Stepwise Replacements in a Minibinder against a Bacillota ATP-Binding Protein

The target is an ATP-binding protein from Bacillota, shown here as a sequence that may be one domain of it.

Target sequence: MFYDEITQLIATHREDDWWDFKQEHHNDKAELVHDILCMANNRARRDSYIIFGVEDNTFSILGVENDERRRNQQNIVDILRNISFAGGVRPRIEVQTIIIDSHEIDVLIIKDSFETPFYLEREYRDKLVKNEKSELYGKIVRPYHIYTRVVGKNTAVH

Starting minibinder sequence: QKIKLTPEEEKKVKKALKELEKEGYKIKDAHLVGNSLFDRLSKDVWIAKRGNNIFIILPSGLQVHLRIKKQ

The predicted pose of the binder on its target:
Amino acid sequence: MFYDEITQLIATHREDDWWDFKQEHHNDKAELVHDILCMANNRARRDSYIIFGVEDNTFSILGVENDERRRNQQNIVDILRNISFAGGVRPRIEVQTIIIDSHEIDVLIIKDSFETPFYLEREYRDKLVKNEKSELYGKIVRPYHIYTRVVGKNTAVH
Amino acid sequence: QKIKLTPEEEKKVKKALKELEKEGYKIKDAHLVGNSLFDRLSKDVWIAKRGNNIFIILPSGLQVHLRIKKQ
């Protein structure tokens, strides 16, 4: 059962190449896209999870019911539809919400696919995040670069 | 699933791997096999391909992008 799988992952007190914990939803849409790409290009050969509402150091269940940055499935689908994925082939995602300890937990599911690698043909930035001459003000998802995940962390690009 | 490379693509990938070895990267047992999915050449090197774009990915996160014209 999906509930049992998520609670068992939380109980491991660790992360792996196909699941990750975040206390809250992303503010910067480019960080969300980066994390989706990392999961979509991982080598786990199964659906991958980004689990919102769980603190990643203590694995405390804090929930997202009051998260001002919360995005539903349609919000995320719309973000992906407006991005220049190579060949028009984009990651498929779903969002499921479960209740654990009276807290709402959002699970962003990145579906396994034979259509890898996923990458962009144009750079992506969240235009609503303040962008100045320094990378300190926003993330850039680079074109023609394979973002992936190995051993519980996303492999970042410089 | 394994990447299928043309002989020209294989030659260019092997050349890029040799250049990486000259720069001090250890690349063991590099085998160029697969299709449009990721393929692991060894525990240290991965290759990804879509169309004429080939990516060589090292454990450090270093990526080499090869764009190959099919003529």

The structures are predicted, and each verdict on binding is computed from how well the predicted interface scores, not measured in a laboratory.

The first step combines three replacements in the starting design: glutamine 1 to methionine, phenylalanine 38 to tyrosine and phenylalanine 55 to arginine. The result is much less likely to bind, by the model, so the starting design remains the best design so far. In that design the binder's Gln1 lies against the target's Phe114, and Phe38, in a loop, sits against the target's Asn41, Thr116 and Ile146. Phe55, on the third strand, meets the target's Tyr119, Tyr144 and Ile146. The new version has no reliably placed interface. Arginine probably suits position 55 poorly, since it brings a charge to a mostly aromatic and greasy surface, but the three changes cannot be separated.

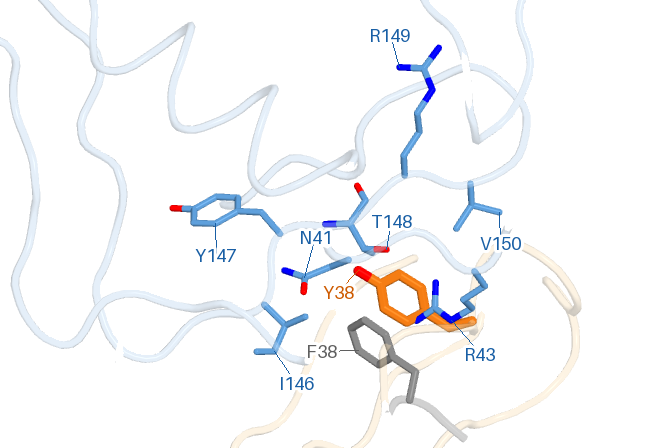
Phenylalanine 38 to tyrosine, with the old side chain in gray, the new one in orange and target residues including Asn41, Arg43 and Ile146 in blue. Throughout, dashed lines are the polar contacts of just the one model drawn; the text goes by what most predictions agree on, which may be fewer bonds.

The second step makes one replacement in the starting design, leucine 41 to alanine. By the model, the new version is about as likely to bind as before, and it is not carried forward. Leu41 sits in a loop of the binder and has no lasting contact with the target; the smaller alanine has none either. The predicted placement of the binder shifts, yet the verdict hardly moves. Trimming a side chain that does little at the interface would be expected to cost little.

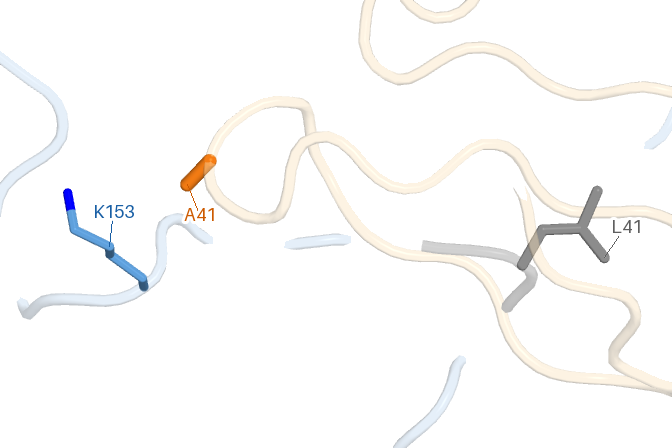
Leucine 41 to alanine, shown with the target's Lys153.

In the third step, glutamine 1 becomes arginine, leucine 37 becomes isoleucine and phenylalanine 38 becomes alanine. This version is more likely to bind, by the model, and becomes the best design so far, carrying all three replacements. Direct contacts are mostly given up. Arg1 loses the touch on the target's Phe114, Ile37 moves from Phe114 and Thr116 to the target's His34, and Ala38 only grazes Thr148, Arg149 and Val150. But the binder shifts, and its Trp46, on the second strand, now reaches the target's Asn41, Thr116 and Pro117 as well as Arg43. Perhaps the small alanine leaves room for the tryptophan, which takes over two of the residues Phe38 used to cover. The share of each replacement stays unknown.

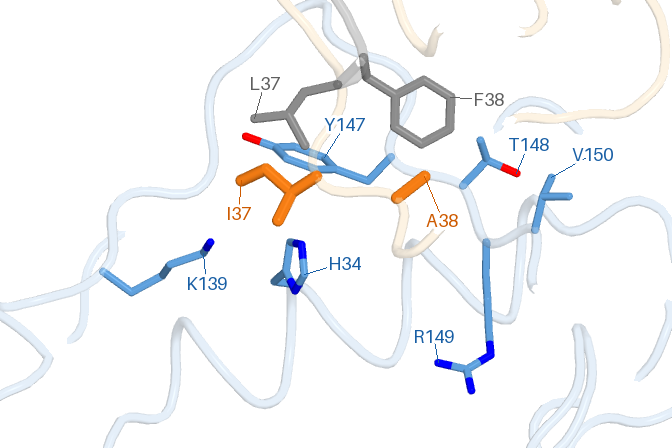
Phenylalanine 38 to alanine and leucine 37 to isoleucine, shown near the target's His34, Lys139 and Thr148 to Val150.

The fourth step replaces aspartate 39 with asparagine, arginine 50 with lysine and asparagine 53 with methionine. By the model, the design is now much less likely to bind, and it is set aside. Before the change, the binder's Arg50 lies against the target's Ala86, Val89 and Tyr119 and hydrogen-bonds to the backbone of Glu115 and Pro117. Asn53 sits against the target's Tyr144, while Asp39 makes only slight contact with Thr148 and Val150. None of these contacts can be traced with confidence afterwards. Lysine keeps the positive charge of arginine but has fewer groups for hydrogen bonding, which may matter here, though the other two replacements may share the blame.

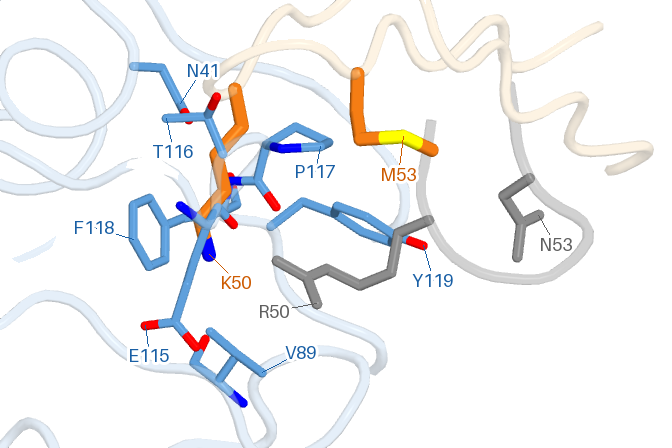
Arginine 50 to lysine and asparagine 53 to methionine, shown with target residues including Val89, Glu115, Pro117 and Tyr119.

Leucine 41 to lysine, lysine 49 to leucine and phenylalanine 55 to tyrosine make up the fifth step. The combination is much less likely to bind, by the model, and the best design so far is unchanged. Leu41 and Lys49 have only light contact with the target beforehand, the first with Val150 and the second with Thr116 and Pro117. Phe55 has the firmer role, against the target's Tyr119, Tyr144 and Ile146. Tyrosine keeps the aromatic ring but adds a polar hydroxyl, which may be unwelcome in that setting. With three changes at once and no dependable interface to inspect, this remains a suspicion.

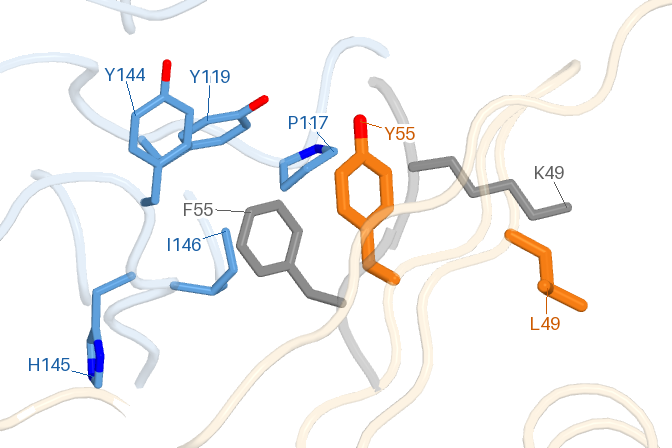
Phenylalanine 55 to tyrosine and lysine 49 to leucine, shown with target residues including Pro117, Tyr119, Tyr144 and Ile146.

The sixth step is a single replacement, valine 33 to glutamine, on the first strand of the binder. The new version is more likely to bind, by the model, and is carried forward as the best design so far. Val33 has only a faint contact with the target's His145. Gln33 instead forms a hydrogen bond to the backbone of the target's Tyr144. Valine's side chain cannot hydrogen-bond and glutamine's can, so the added bond is a likely reason for the gain.

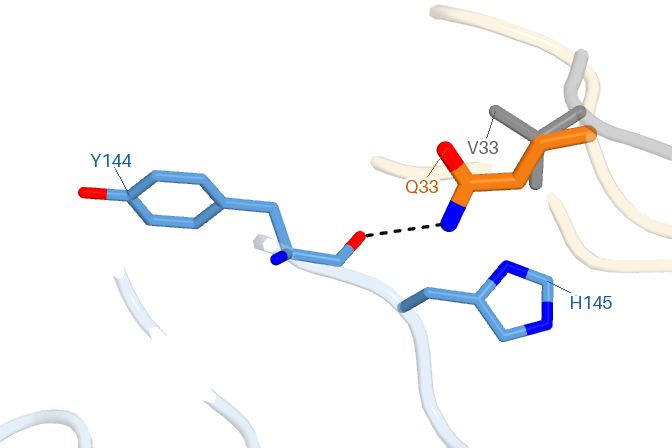
Valine 33 to glutamine, shown with the target's Tyr144 and His145.

At the seventh step, alanine 38 goes back to phenylalanine, now in the presence of Gln33 and the other replacements carried forward. By the model, this makes the design much less likely to bind, and alanine stays. The returning ring finds no lasting contact of its own. Meanwhile the binder shifts, Gln33 loses its hydrogen bond to the target's Tyr144, and Trp46 loses the target's Asn41 and Thr116. The likely reason is size: a bulky side chain at position 38 seems not to fit the placement in which Gln33 and Trp46 do their work.

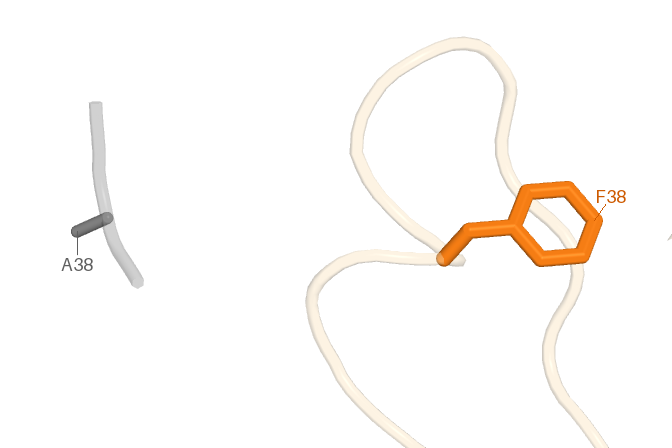
Alanine 38 to phenylalanine, with no target residue close enough to be drawn.

The eighth step joins leucine 41 to phenylalanine, phenylalanine 55 to lysine and isoleucine 57 to valine. It leaves the design much less likely to bind, by the model, and nothing is kept. Leu41 has no lasting contact at this stage, whereas Phe55 lies against the target's Tyr119, Tyr144 and Ile146, and Ile57, also on the third strand, lies against Ile146. No trustworthy interface is predicted for the new version. The charge of lysine in place of an aromatic ring is a plausible cause, but the step does not isolate it.

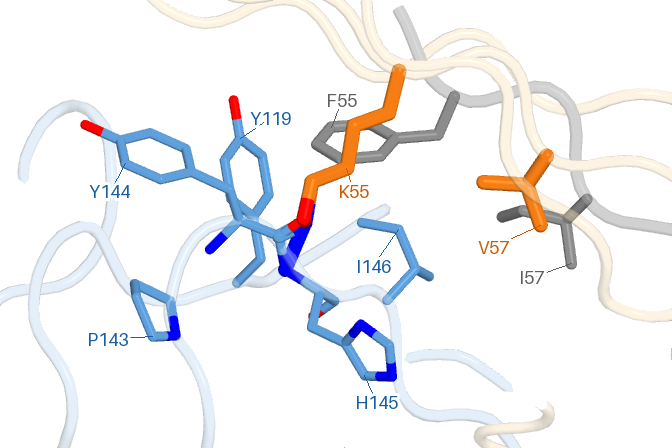
Phenylalanine 55 to lysine and isoleucine 57 to valine, shown with target residues including Tyr119, Tyr144 and Ile146.

In the ninth step, isoleucine 57 alone is replaced, by serine. The model considers the result much less likely to bind, and isoleucine is retained. Ile57 rests against the target's Ile146, one greasy side chain against another. Serine is smaller and polar, so it probably cannot supply the same contact, and the predicted interface is no longer dependable. Here the loss belongs to position 57 alone.

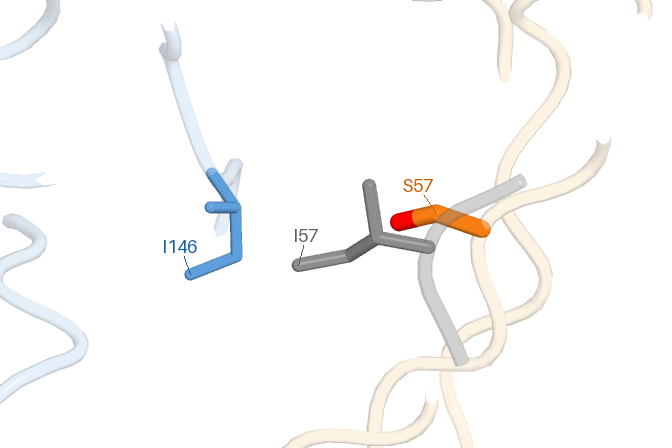
Isoleucine 57 to serine, shown with the target's Ile146.

The tenth step replaces glutamine 63 with methionine, on the fourth strand of the binder. This version is much less likely to bind, by the model, and is not adopted. Gln63 lies against the target's His145 and Ile146 and hydrogen-bonds to the backbone of Ile146. Methionine is of similar length and could still offer greasy contact, but it cannot replace that hydrogen bond. Its loss is the likeliest reason for the poor verdict.

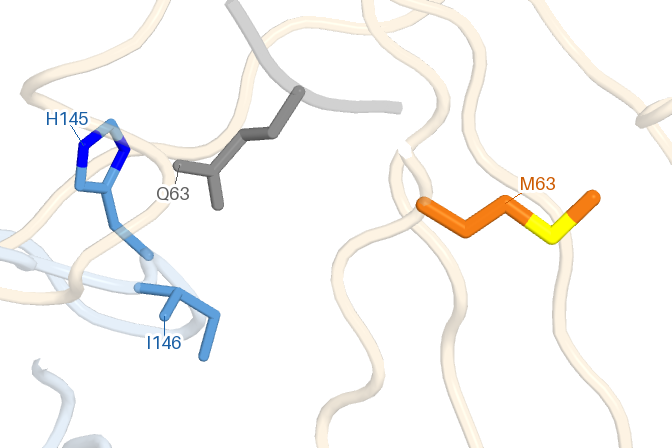
Glutamine 63 to methionine, shown with the target's His145 and Ile146.

The eleventh step changes arginine 40 to phenylalanine, in the same loop as Leu41. By the model, the design is about as likely to bind as before, so the best design so far stands. Arg40 lies against the target's Val150, and Phe40 has no lasting contact. That this loss costs so little suggests that the contact contributes little at this stage.

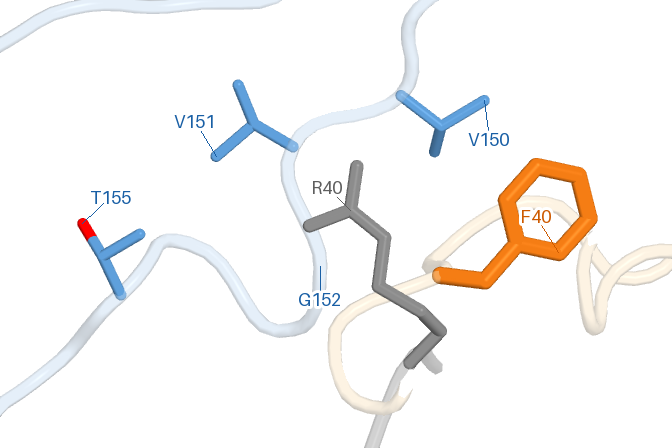
Arginine 40 to phenylalanine, shown with the target's Val150, Val151, Gly152 and Thr155.

Tryptophan 46 to phenylalanine, arginine 50 to tryptophan and phenylalanine 55 to threonine form the twelfth step. Together they make the design much less likely to bind, by the model, and all three are dropped. Trp46 touches the target's Asn41, Arg43, Thr116, Pro117 and Ile146. Arg50 lies against Ala86, Val89, Pro117 and Tyr119 and hydrogen-bonds to the backbone of Glu115 and Pro117, while Phe55 keeps its place against Tyr119, Tyr144 and Ile146. Tryptophan at position 50 has no positive charge and less capacity for hydrogen bonding, one likely weakness among several that cannot be told apart.

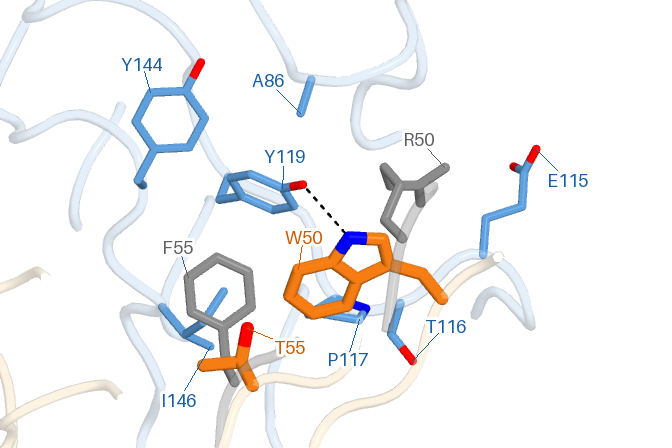
Arginine 50 to tryptophan and phenylalanine 55 to threonine, shown with target residues including Glu115, Pro117, Tyr119 and Tyr144.

The thirteenth step tests tryptophan 46 on its own, replacing it with glutamine. The outcome is a design much less likely to bind, by the model, and tryptophan stays. Of the five target residues that Trp46 meets, Gln46 holds on to only Arg43, and the binder shifts. Glutamine lacks the broad aromatic surface of tryptophan, which probably explains why it cannot span the same patch.

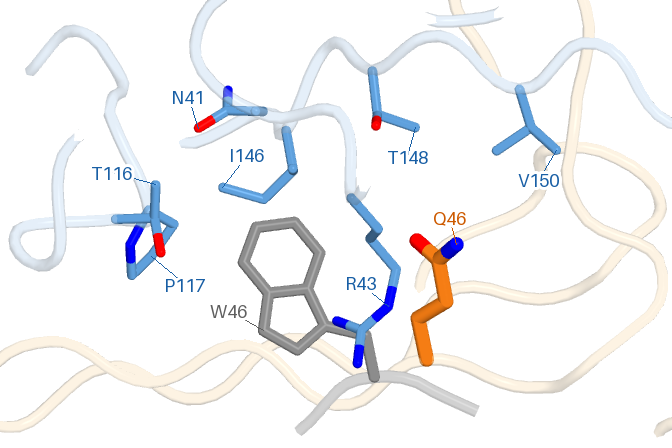
Tryptophan 46 to glutamine, shown with target residues including Asn41, Arg43, Thr116, Pro117 and Ile146.

At the fourteenth step, isoleucine 37 becomes asparagine. The new version is more likely to bind, by the model, and takes over as the best design so far. Neither side chain has a lasting contact with the target, so any benefit is indirect. Elsewhere, the binder's Arg40 gains a hydrogen bond to the target's Thr148, Leu41 comes to rest against Gly152, and Trp46 adds Thr148 to its contacts. A polar side chain may be more at ease than a greasy one where the target offers no partner, but the contacts do not show how the change brings about the others.

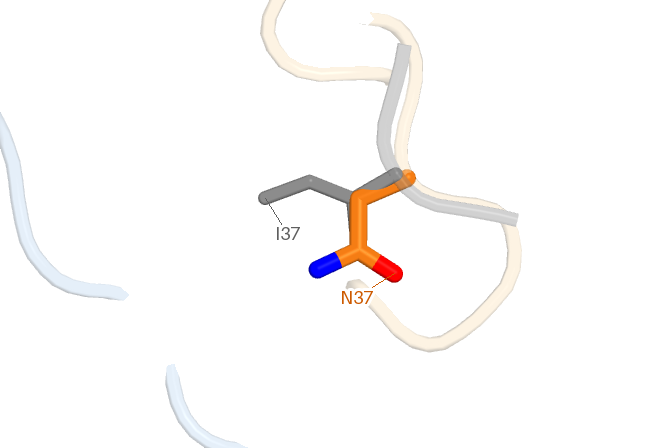
Isoleucine 37 to asparagine, with no target residue close enough to be drawn.

The fifteenth step returns to leucine 41 and replaces it with tyrosine. By the model, this design is much less likely to bind, and leucine is kept. Leu41 now lies against the target's Gly152, unlike at the second step, when it had no lasting contact to lose. Tyrosine is larger and more polar, and probably does not fit the closer arrangement.

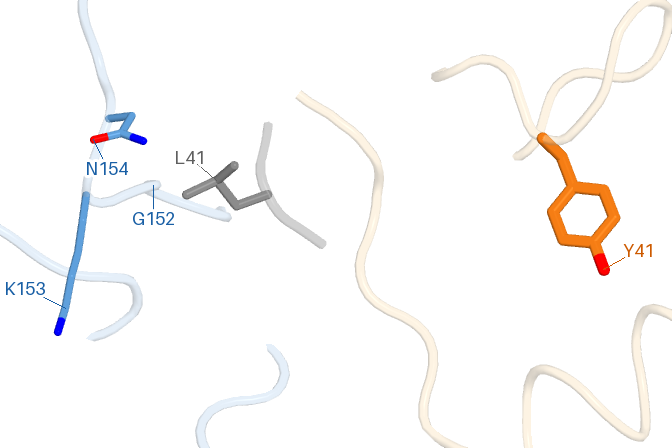
Leucine 41 to tyrosine, shown with the target's Gly152, Lys153 and Asn154.

The sixteenth step is the small change of alanine 48 to serine, on the second strand. Small as it is, it leaves the design much less likely to bind, by the model, and alanine remains. Ala48 sits against the target's Pro117. Serine adds a polar hydroxyl, which may sit poorly beside the greasy proline, though the contacts do not account for so large a drop.

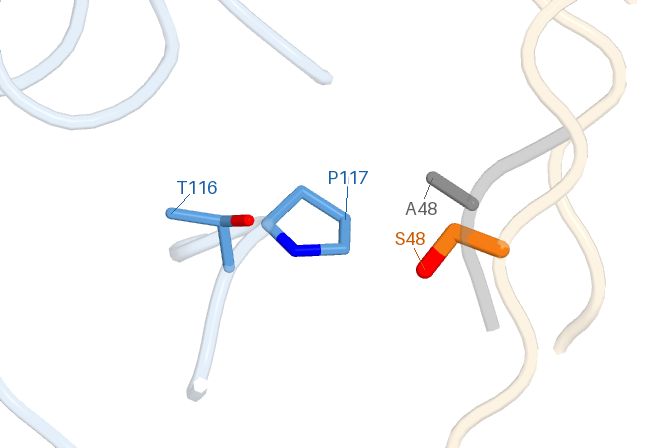
Alanine 48 to serine, shown with the target's Thr116 and Pro117.

The seventeenth step combines aspartate 39 to glutamate, leucine 41 to glutamate and isoleucine 57 to phenylalanine. The model again finds the design much less likely to bind, and the best design so far is kept. Phe57 still lies against the target's Ile146, and Glu39 trades a slight touch on Gly152 for slight touches on Val150 and Val151. Glu41, however, loses Gly152. The binder shifts, and with that go Arg40's hydrogen bond to Thr148, Ser42's contact with Val150 and Trp46's contact with Asn41. A charge in place of greasy Leu41 may contribute, but the replacements are not separated.

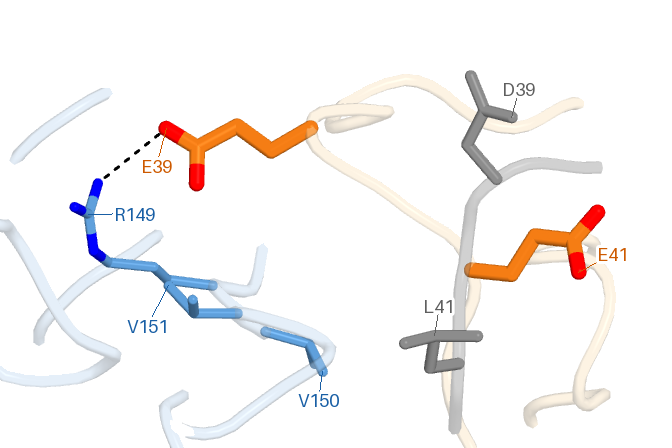
Aspartate 39 to glutamate and leucine 41 to glutamate, shown with the target's Arg149, Val150 and Val151.

The best design overall is therefore the one reached at the fourteenth step, with arginine 1, glutamine 33, asparagine 37 and alanine 38. By the model, it is much more likely to bind than the starting design.

Final minibinder sequence: RKIKLTPEEEKKVKKALKELEKEGYKIKDAHLQGNSNADRLSKDVWIAKRGNNIFIILPSGLQVHLRIKKQ

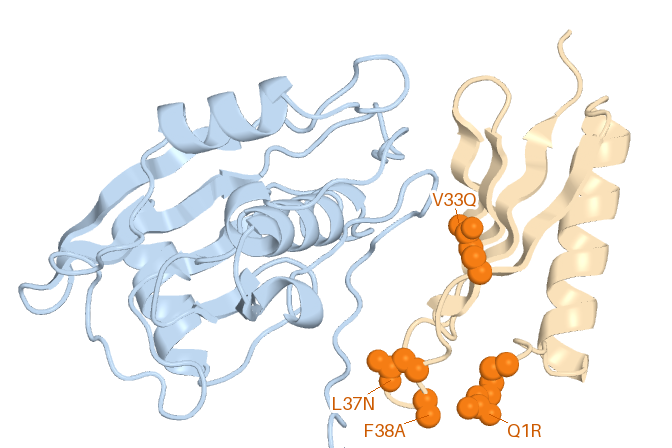
The whole final complex, with the target in pale blue, the binder in pale orange and the side chains that differ from the start as orange spheres.

For this target, the predictions favor a binder with a broad aromatic side chain at position 46, where tryptophan spans the target's Asn41, Arg43, Thr116, Pro117, Ile146 and Thr148. They favor a greasy residue at position 57 against Ile146, with serine a clear loss, and a small, nonpolar alanine at position 48 beside Pro117. Glutamines at positions 33 and 63 are favored for their hydrogen bonds to the backbone of Tyr144 and Ile146. Arginine at position 50 and phenylalanine at position 55 also appear important, but every replacement there comes with others, so the evidence is less direct; the same doubt covers Asn53.

In the loop, the predictions favor a small residue at position 38, and asparagine over isoleucine at position 37. Leucine at position 41 is best kept once it rests against Gly152, although alanine is tolerated in the starting design. Arg40 looks replaceable before it gains its hydrogen bond to Thr148, and is not tested alone afterwards. What the predictions advise against is bulk at position 38, loss of the aromatic surface at position 46, and loss of the hydrogen-bonding side chain at position 63. Charge at position 55 is also best avoided, with the caution that it is never tested alone.